Engineer: The target is very short patch repair endonuclease, and the template is a 92-residue minibinder.
Target sequence: MDKISPEARSRNMSKIRGKNTEPEKYIRRLLYHAGFRYRIHYRDLPGKPDVYFSKYRTALFINGCFWHRHLGCRFATTPKSNKEFWESKFARNVERDKAVDEKLLTEGYKVIVIWECTVRQMMRDHDYEKEILAVLIREIRKEPSGHKKHQPVHL
Starting binder sequence: NDEEVAEEVLLYFNERFKELGYSFRVVEYPYELALIQVNEFGVVMAVEGGKIYLAPYDRKGNPTDKSFTIDVKDPEEAVQANIEVDREMKAQ
The structures and binding changes discussed here are all a computational model's predictions, not observations. First swap: A46->E/D65->S. The binder's A46, on strand 3, rests against the target's F85 and W86, and its loop residue D65 makes a backbone H-bond to the target's S81. Is this mutant predicted to bind more tightly or more loosely than the template?

Analyst: Far more loosely, by the prediction, so the template stays. The model gives no trustworthy placement for either new residue, so there are no new contacts to read. A likely factor is that E46 would put a charge where a small, greasy residue met two aromatic rings, but the two swaps can't be separated.

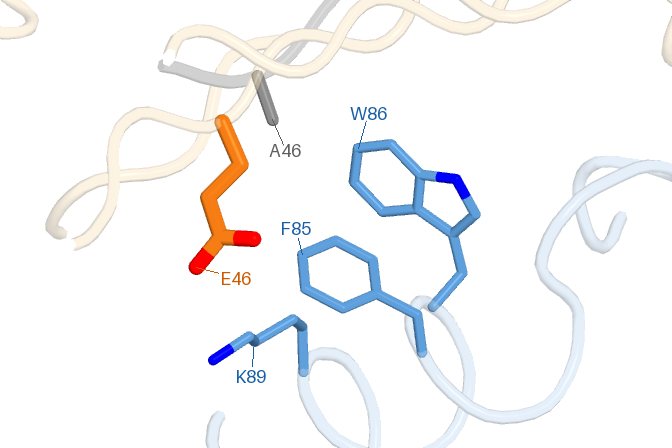
Close-up of A46->E, with the old side chain in gray, the new one in orange and the target's F85, W86 and K89 in blue. In every panel, a dashed line is a polar contact in that particular model; the discussion ignores those that don't recur across predictions.

Engineer: Before I put E4->D/A34->P on the order sheet: is it predicted to hurt binding? E4, on helix 1, only grazes the target's R9, and A34, on strand 2, has no lasting contact with the target.

Analyst: Yes, binding is predicted to suffer badly, and the template is unchanged. D4 still only grazes R9 and P34 touches nothing, but the whole binder shifts. Y29 leaves the target's M13, A55 leaves P79, and Y57 loses its H-bond to T77. Proline often disturbs a strand, which may be the cause, though the pair leaves that open.

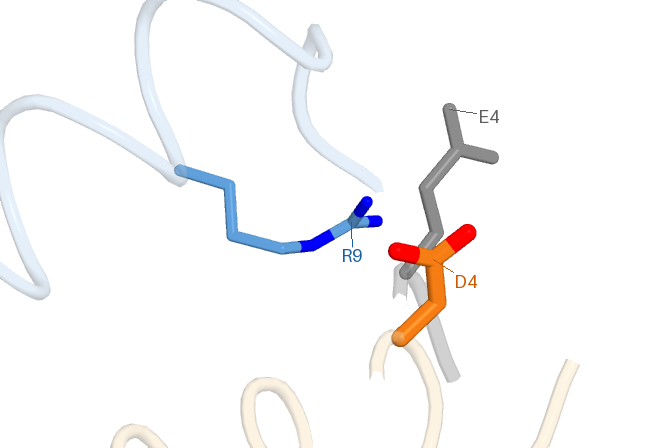
Close-up of E4->D beside the target's R9.

Engineer: I'm curious whether E48->F/F68->P is predicted to leave the target bound more firmly. E48, on strand 3, lies against the target's F85 and forms a salt bridge with K89. F68, on strand 5, has no steady contact.

Analyst: No, less firmly, according to the model, so the template holds. F48 touches both F85 and K89, but an uncharged ring can't replace the salt bridge, which probably matters. Elsewhere, E32 loses its salt bridge with the target's R96 and V44 comes away from W67. F68->P may contribute too.

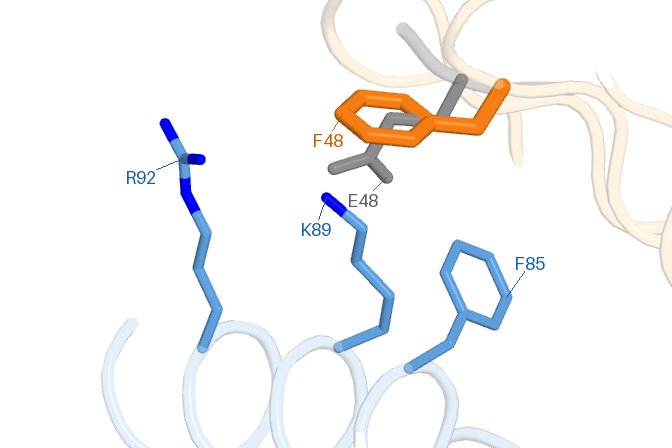
Close-up of E48->F with the target's F85, K89 and R92.

Engineer: Now L11->K alone. L11 sits on helix 1 against the target's R9, N12 and M13. Tighter or looser than the template, by the prediction?

Analyst: Looser is the prediction, and the template stays. K11 keeps only the contact with M13. The swap trades a greasy side chain for a positive one close to the target's own positive R9, which plausibly explains the loss.

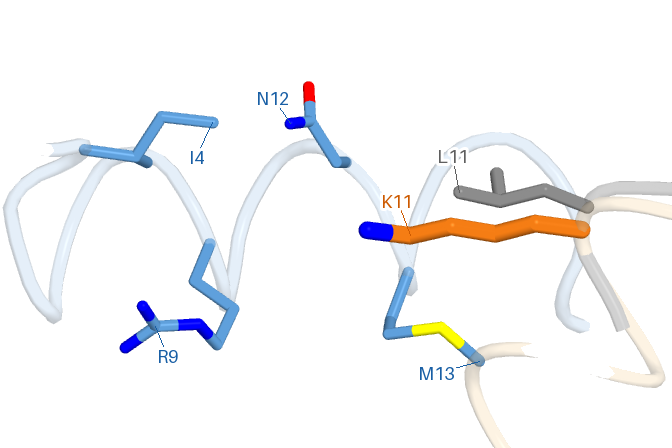
Close-up of L11->K with the target's I4, R9, N12 and M13.

Engineer: Before E48->K goes on the order sheet, is it predicted to hurt binding? This is the same E48, next to F85 and salt-bridged to K89.

Analyst: Yes, severely, in the model's view; the template is kept. K48 still rests on F85, but the salt bridge is gone. Lysine near the target's K89 sets like charge against like, the probable reason here. New contacts from L33 to the target's W86 and F90 don't make up for it.

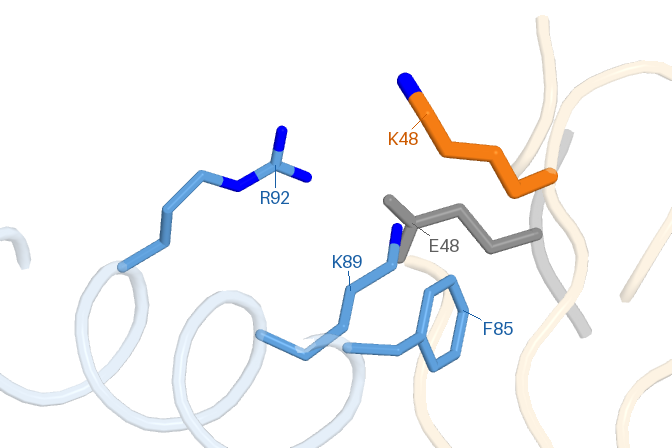
Close-up of E48->K with the target's F85, K89 and R92.

Engineer: I wonder whether E7->D/E32->D is predicted to hold the target more firmly. E7, on helix 1, touches the target's M13 and salt-bridges R9. E32, in a loop, salt-bridges K89, R92 and R96.

Analyst: No, less firmly, the model says, and the template remains. D7 stays on M13 but now pairs with the target's R17, while D32 keeps K89 and R96 and drops R92. Both swaps preserve the negative charge, and L10 even gains a contact with I16, so the contacts don't clearly explain the loss.

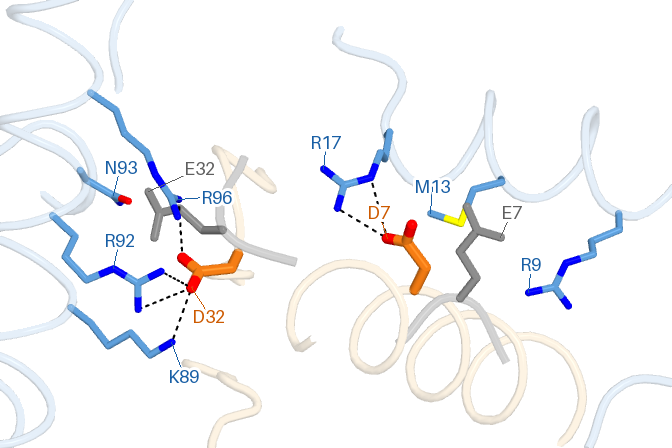
Close-up of E32->D and E7->D with the target's R9, M13, R17, K89, R92, N93 and R96.

Engineer: Next, E8->Y/K66->E. E8, on helix 1, is only marginally in contact with the target's R9, as is the loop residue K66 with S81. Does the model expect this mutant to bind more tightly or more loosely?

Analyst: Much more loosely, it predicts, so nothing is carried forward. Y8 has no steady contact, and E66 still just brushes S81. Y57 picks up the target's F66 and P79, without rescuing the mutant. Losing a negative charge near the positive R9 may hurt, but K66->E could share the blame.

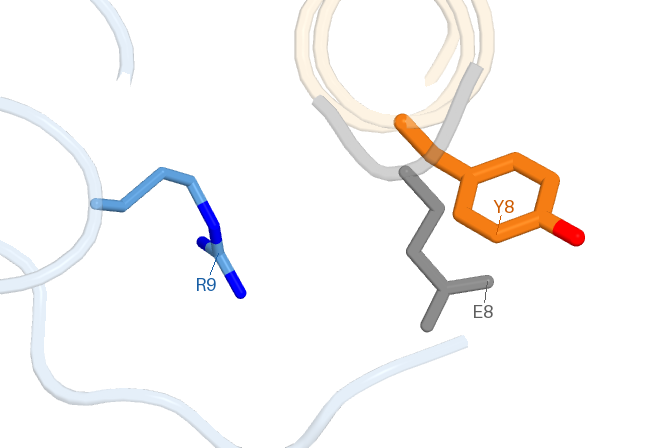
Close-up of E8->Y beside the target's R9.

Engineer: Before ordering E32->D by itself: is it predicted to hurt? E32 bridges the target's K89, R92 and R96 in the template.

Analyst: No, it is predicted to be essentially neutral, and the template keeps E32. D32 holds its salt bridges with K89 and R92 but not R96. The retained negative charge probably accounts for the tolerance. L33 gains W86 and F90, while D65 loses its backbone H-bond to S81.

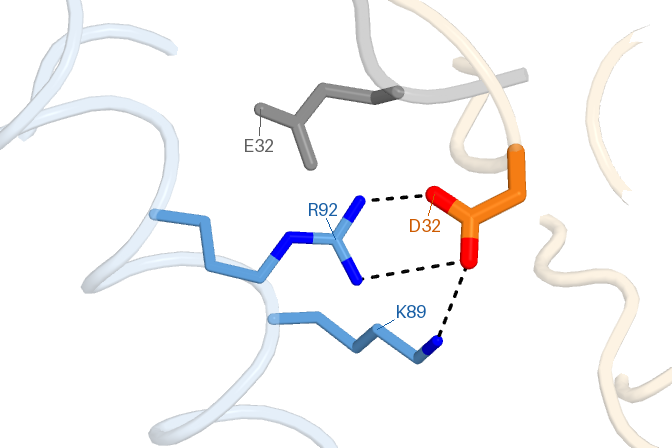
Close-up of E32->D, the old binder laid onto the new pose, with the target's K89 and R92.

Engineer: And E7->D by itself? E7 contacts M13 and salt-bridges R9. Is the target predicted to be bound more firmly than by the template?

Analyst: Yes, more firmly, by the prediction, so D7 enters the template. It stays on M13 and pairs with R17 instead of R9. Elsewhere, E28's side chain gains an H-bond to the backbone of the target's F66, and L10 reaches I16, while Y29 leaves M13. The shorter acid may suit R17, but D7 made that same pairing alongside D32 in a weaker mutant, so the contacts explain this only partly.

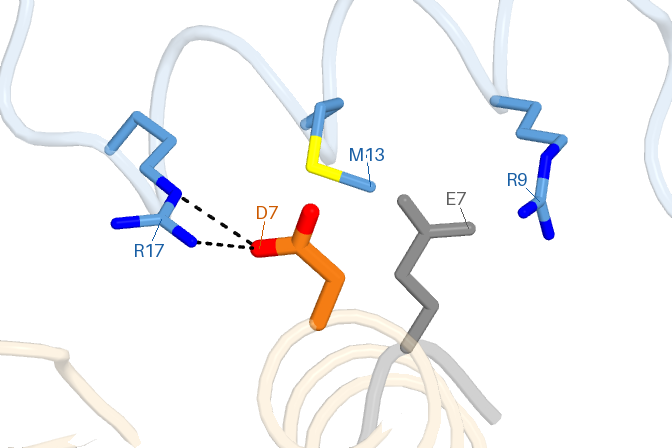
Close-up of E7->D with the target's R9, M13 and R17.

Engineer: Working from the D7 template, take M45->F. M45, on strand 3, makes only slight contact with the target's W67 and W86. Tighter or looser, in prediction?

Analyst: Neither; it is predicted to bind about as well, and the template keeps M45. F45 makes the same slight contacts. One greasy side chain replaces another at the edge of the interface, which fits the flat result.

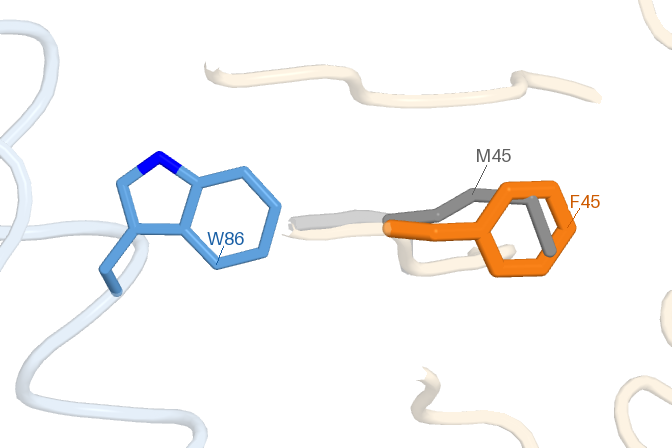
Close-up of M45->F beside the target's W86.

Engineer: Before E48->P/L54->Y is ordered, does the model say it hurts? E48 salt-bridges K89, and L54, on strand 4, lightly touches W86.

Analyst: Yes, heavily, it predicts, and the template stands. Neither new residue can be placed reliably, so no contacts can be compared. Proline removes the charge that pairs with K89, a plausible cause, but L54->Y came with it.

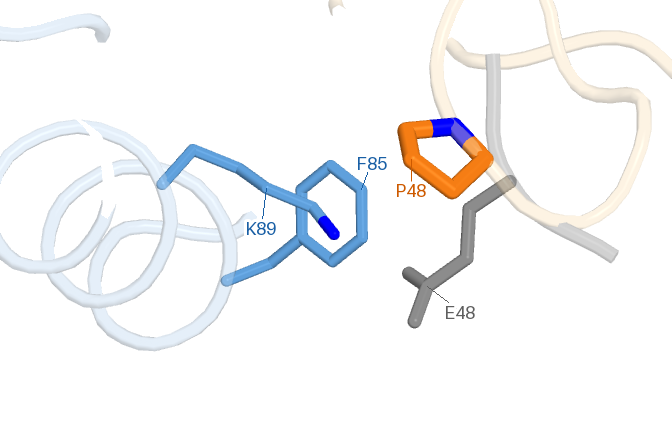
Close-up of E48->P, laid onto the earlier design's pose, with the target's F85 and K89.

Engineer: I'm curious about E8->W. In the current template E8 forms a full salt bridge with the target's R9. Is tryptophan predicted to give a firmer hold?

Analyst: No, a far weaker one, says the prediction; E8 stays. W8 lies against the target's M1, and the bridge to R9 is lost. E28 also loses its H-bond to the backbone of F66. A large neutral ring can't supply the charge R9 was paired with, which is the likeliest reason.

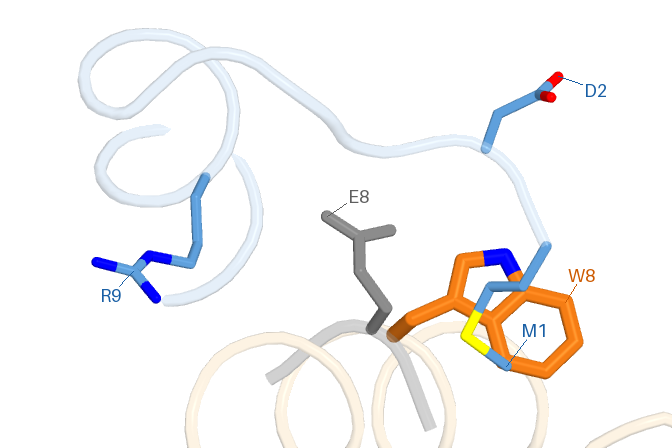
Close-up of E8->W with the target's M1, D2 and R9.

Engineer: Position 48 again, with E48->T alone. The glutamate is salt-bridged to K89. Does the model put this mutant above or below the template for tightness?

Analyst: Well below, it predicts, so the template doesn't change. T48 touches F85 but has no charge to offer K89, the probable cause. E28 also loses its contacts with the target's G64, F66 and W67, while S67 gains an H-bond to S81.

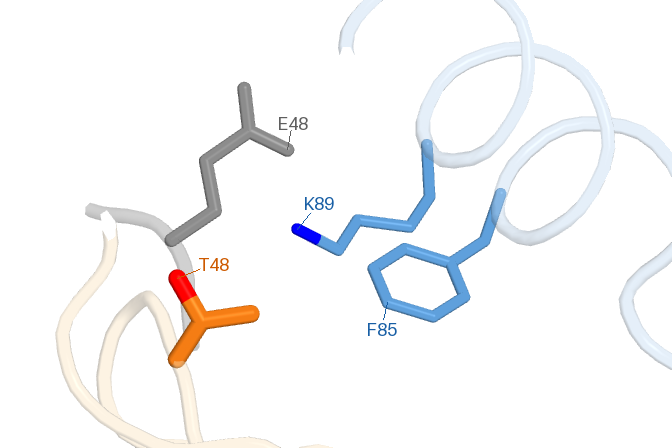
Close-up of E48->T with the target's F85 and K89.

Engineer: Before P30->V is ordered: does it hurt, by the prediction? P30, on strand 1, sits against the target's W67.

Analyst: No, it is predicted to help, and V30 joins D7 in the template. V30 stays on W67 and also reaches H68. Y29 loses a backbone H-bond to R17, and L33 leaves N93. Valine is greasy and commonly at home in strands, which may be why it suits this spot.

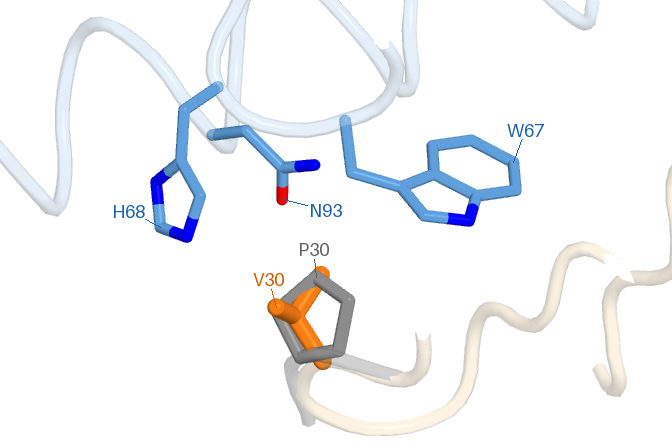
Close-up of P30->V with the target's W67, H68 and N93.

Engineer: Now Y29->R/M45->F on that template. Y29, on strand 1, touches the target's I16 and R17 and H-bonds to R17. M45 still only skims W67 and W86. Is the hold predicted to be firmer?

Analyst: Yes, firmer, by the model's account, so R29 and F45 both go into the template. R29's side chain H-bonds to the backbone of I16 and lies against R17, while F45 changes no contacts. E32 now bridges R92 rather than K89. The new H-bond may offset having two arginines side by side. M45->F was neutral alone on an earlier template, which hints at R29 but doesn't prove it.

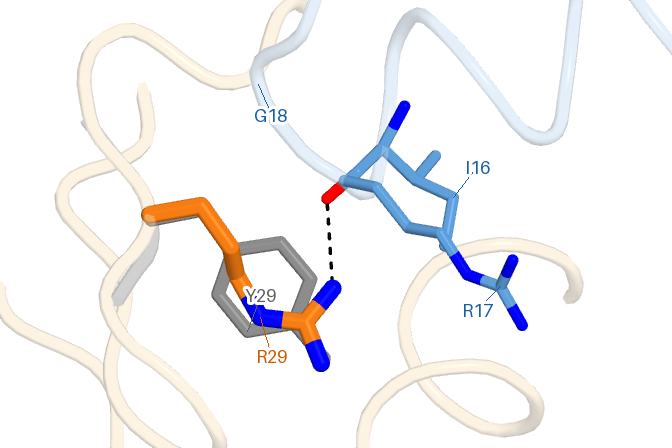
Close-up of Y29->R with the target's I16, R17 and G18.

Engineer: Next, N14->S/P63->Y. N14, on helix 1, just reaches the target's N12, and P63, in a loop, rests on P79 and K80. Tighter or looser than the template, as predicted?

Analyst: Neither; the prediction is about equal, and the template is unchanged. S14 only grazes I16. Y63 contacts T77, T78, P79 and K80, with an H-bond to T77 and a backbone H-bond to K80. But Y57 loses its own contacts with T77 and P79, so Y63 seems to replace interactions rather than add them.

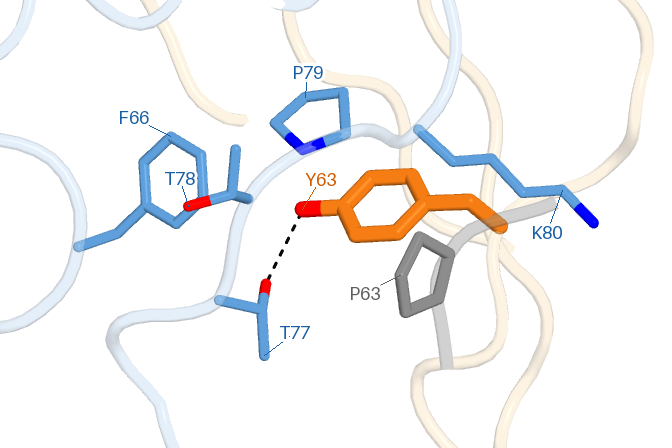
Close-up of P63->Y with the target's F66, T77, T78, P79 and K80.

Engineer: Which design comes out best overall?

Analyst: The template carrying E7->D, P30->V, Y29->R and M45->F, which is predicted to bind far more tightly than the starting design.
Final binder sequence: NDEEVADEVLLYFNERFKELGYSFRVVERVYELALIQVNEFGVVFAVEGGKIYLAPYDRKGNPTDKSFTIDVKDPEEAVQANIEVDREMKAQ

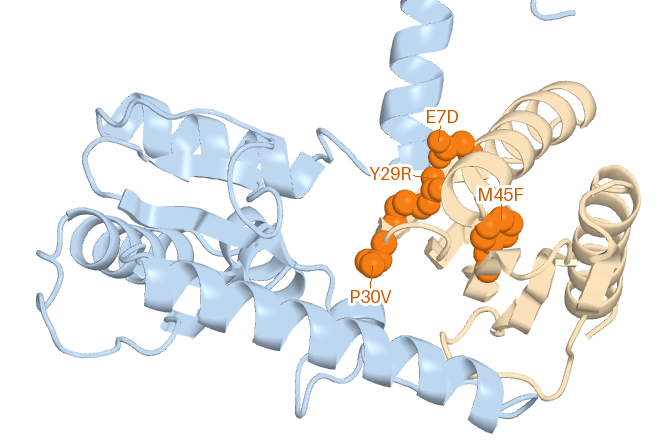
The whole final complex, with the target in pale blue, the binder in pale orange and the side chains that differ from the start as orange spheres.

Engineer: So what does this target want from a binder?

Analyst: The predictions favor acids facing its many positive residues. Position 48 is the clearest case: glutamate pairs with K89, and lysine or threonine alone is predicted to be far worse. Phenylalanine and proline also did badly there, though each came with a second swap. Glutamate is favored at 8, near R9, and aspartate at 7, where it pairs with R17. Position 32 accepts either acid, yet aspartate at 7 and 32 together was predicted to weaken the starting design, so good or neutral swaps need testing in combination.

The other need is greasy contact. Leucine is favored over lysine at 11, by N12 and M13, and valine over proline at 30, by W67 and H68. V44, A46 and Y53 line W86; of these only A46 was changed, and a glutamate there looks risky, though it was tried only alongside D65->S. Position 45 tolerates methionine or phenylalanine, and a tyrosine at 63 brings no predicted gain, at least with N14->S.

What to avoid, then, is losing the acids at 8 and 48, or placing a positive charge at 11 or 48. Arginine at 29 shows that positive charge isn't barred everywhere: it can reach the backbone of I16, although its benefit was never separated from that of F45.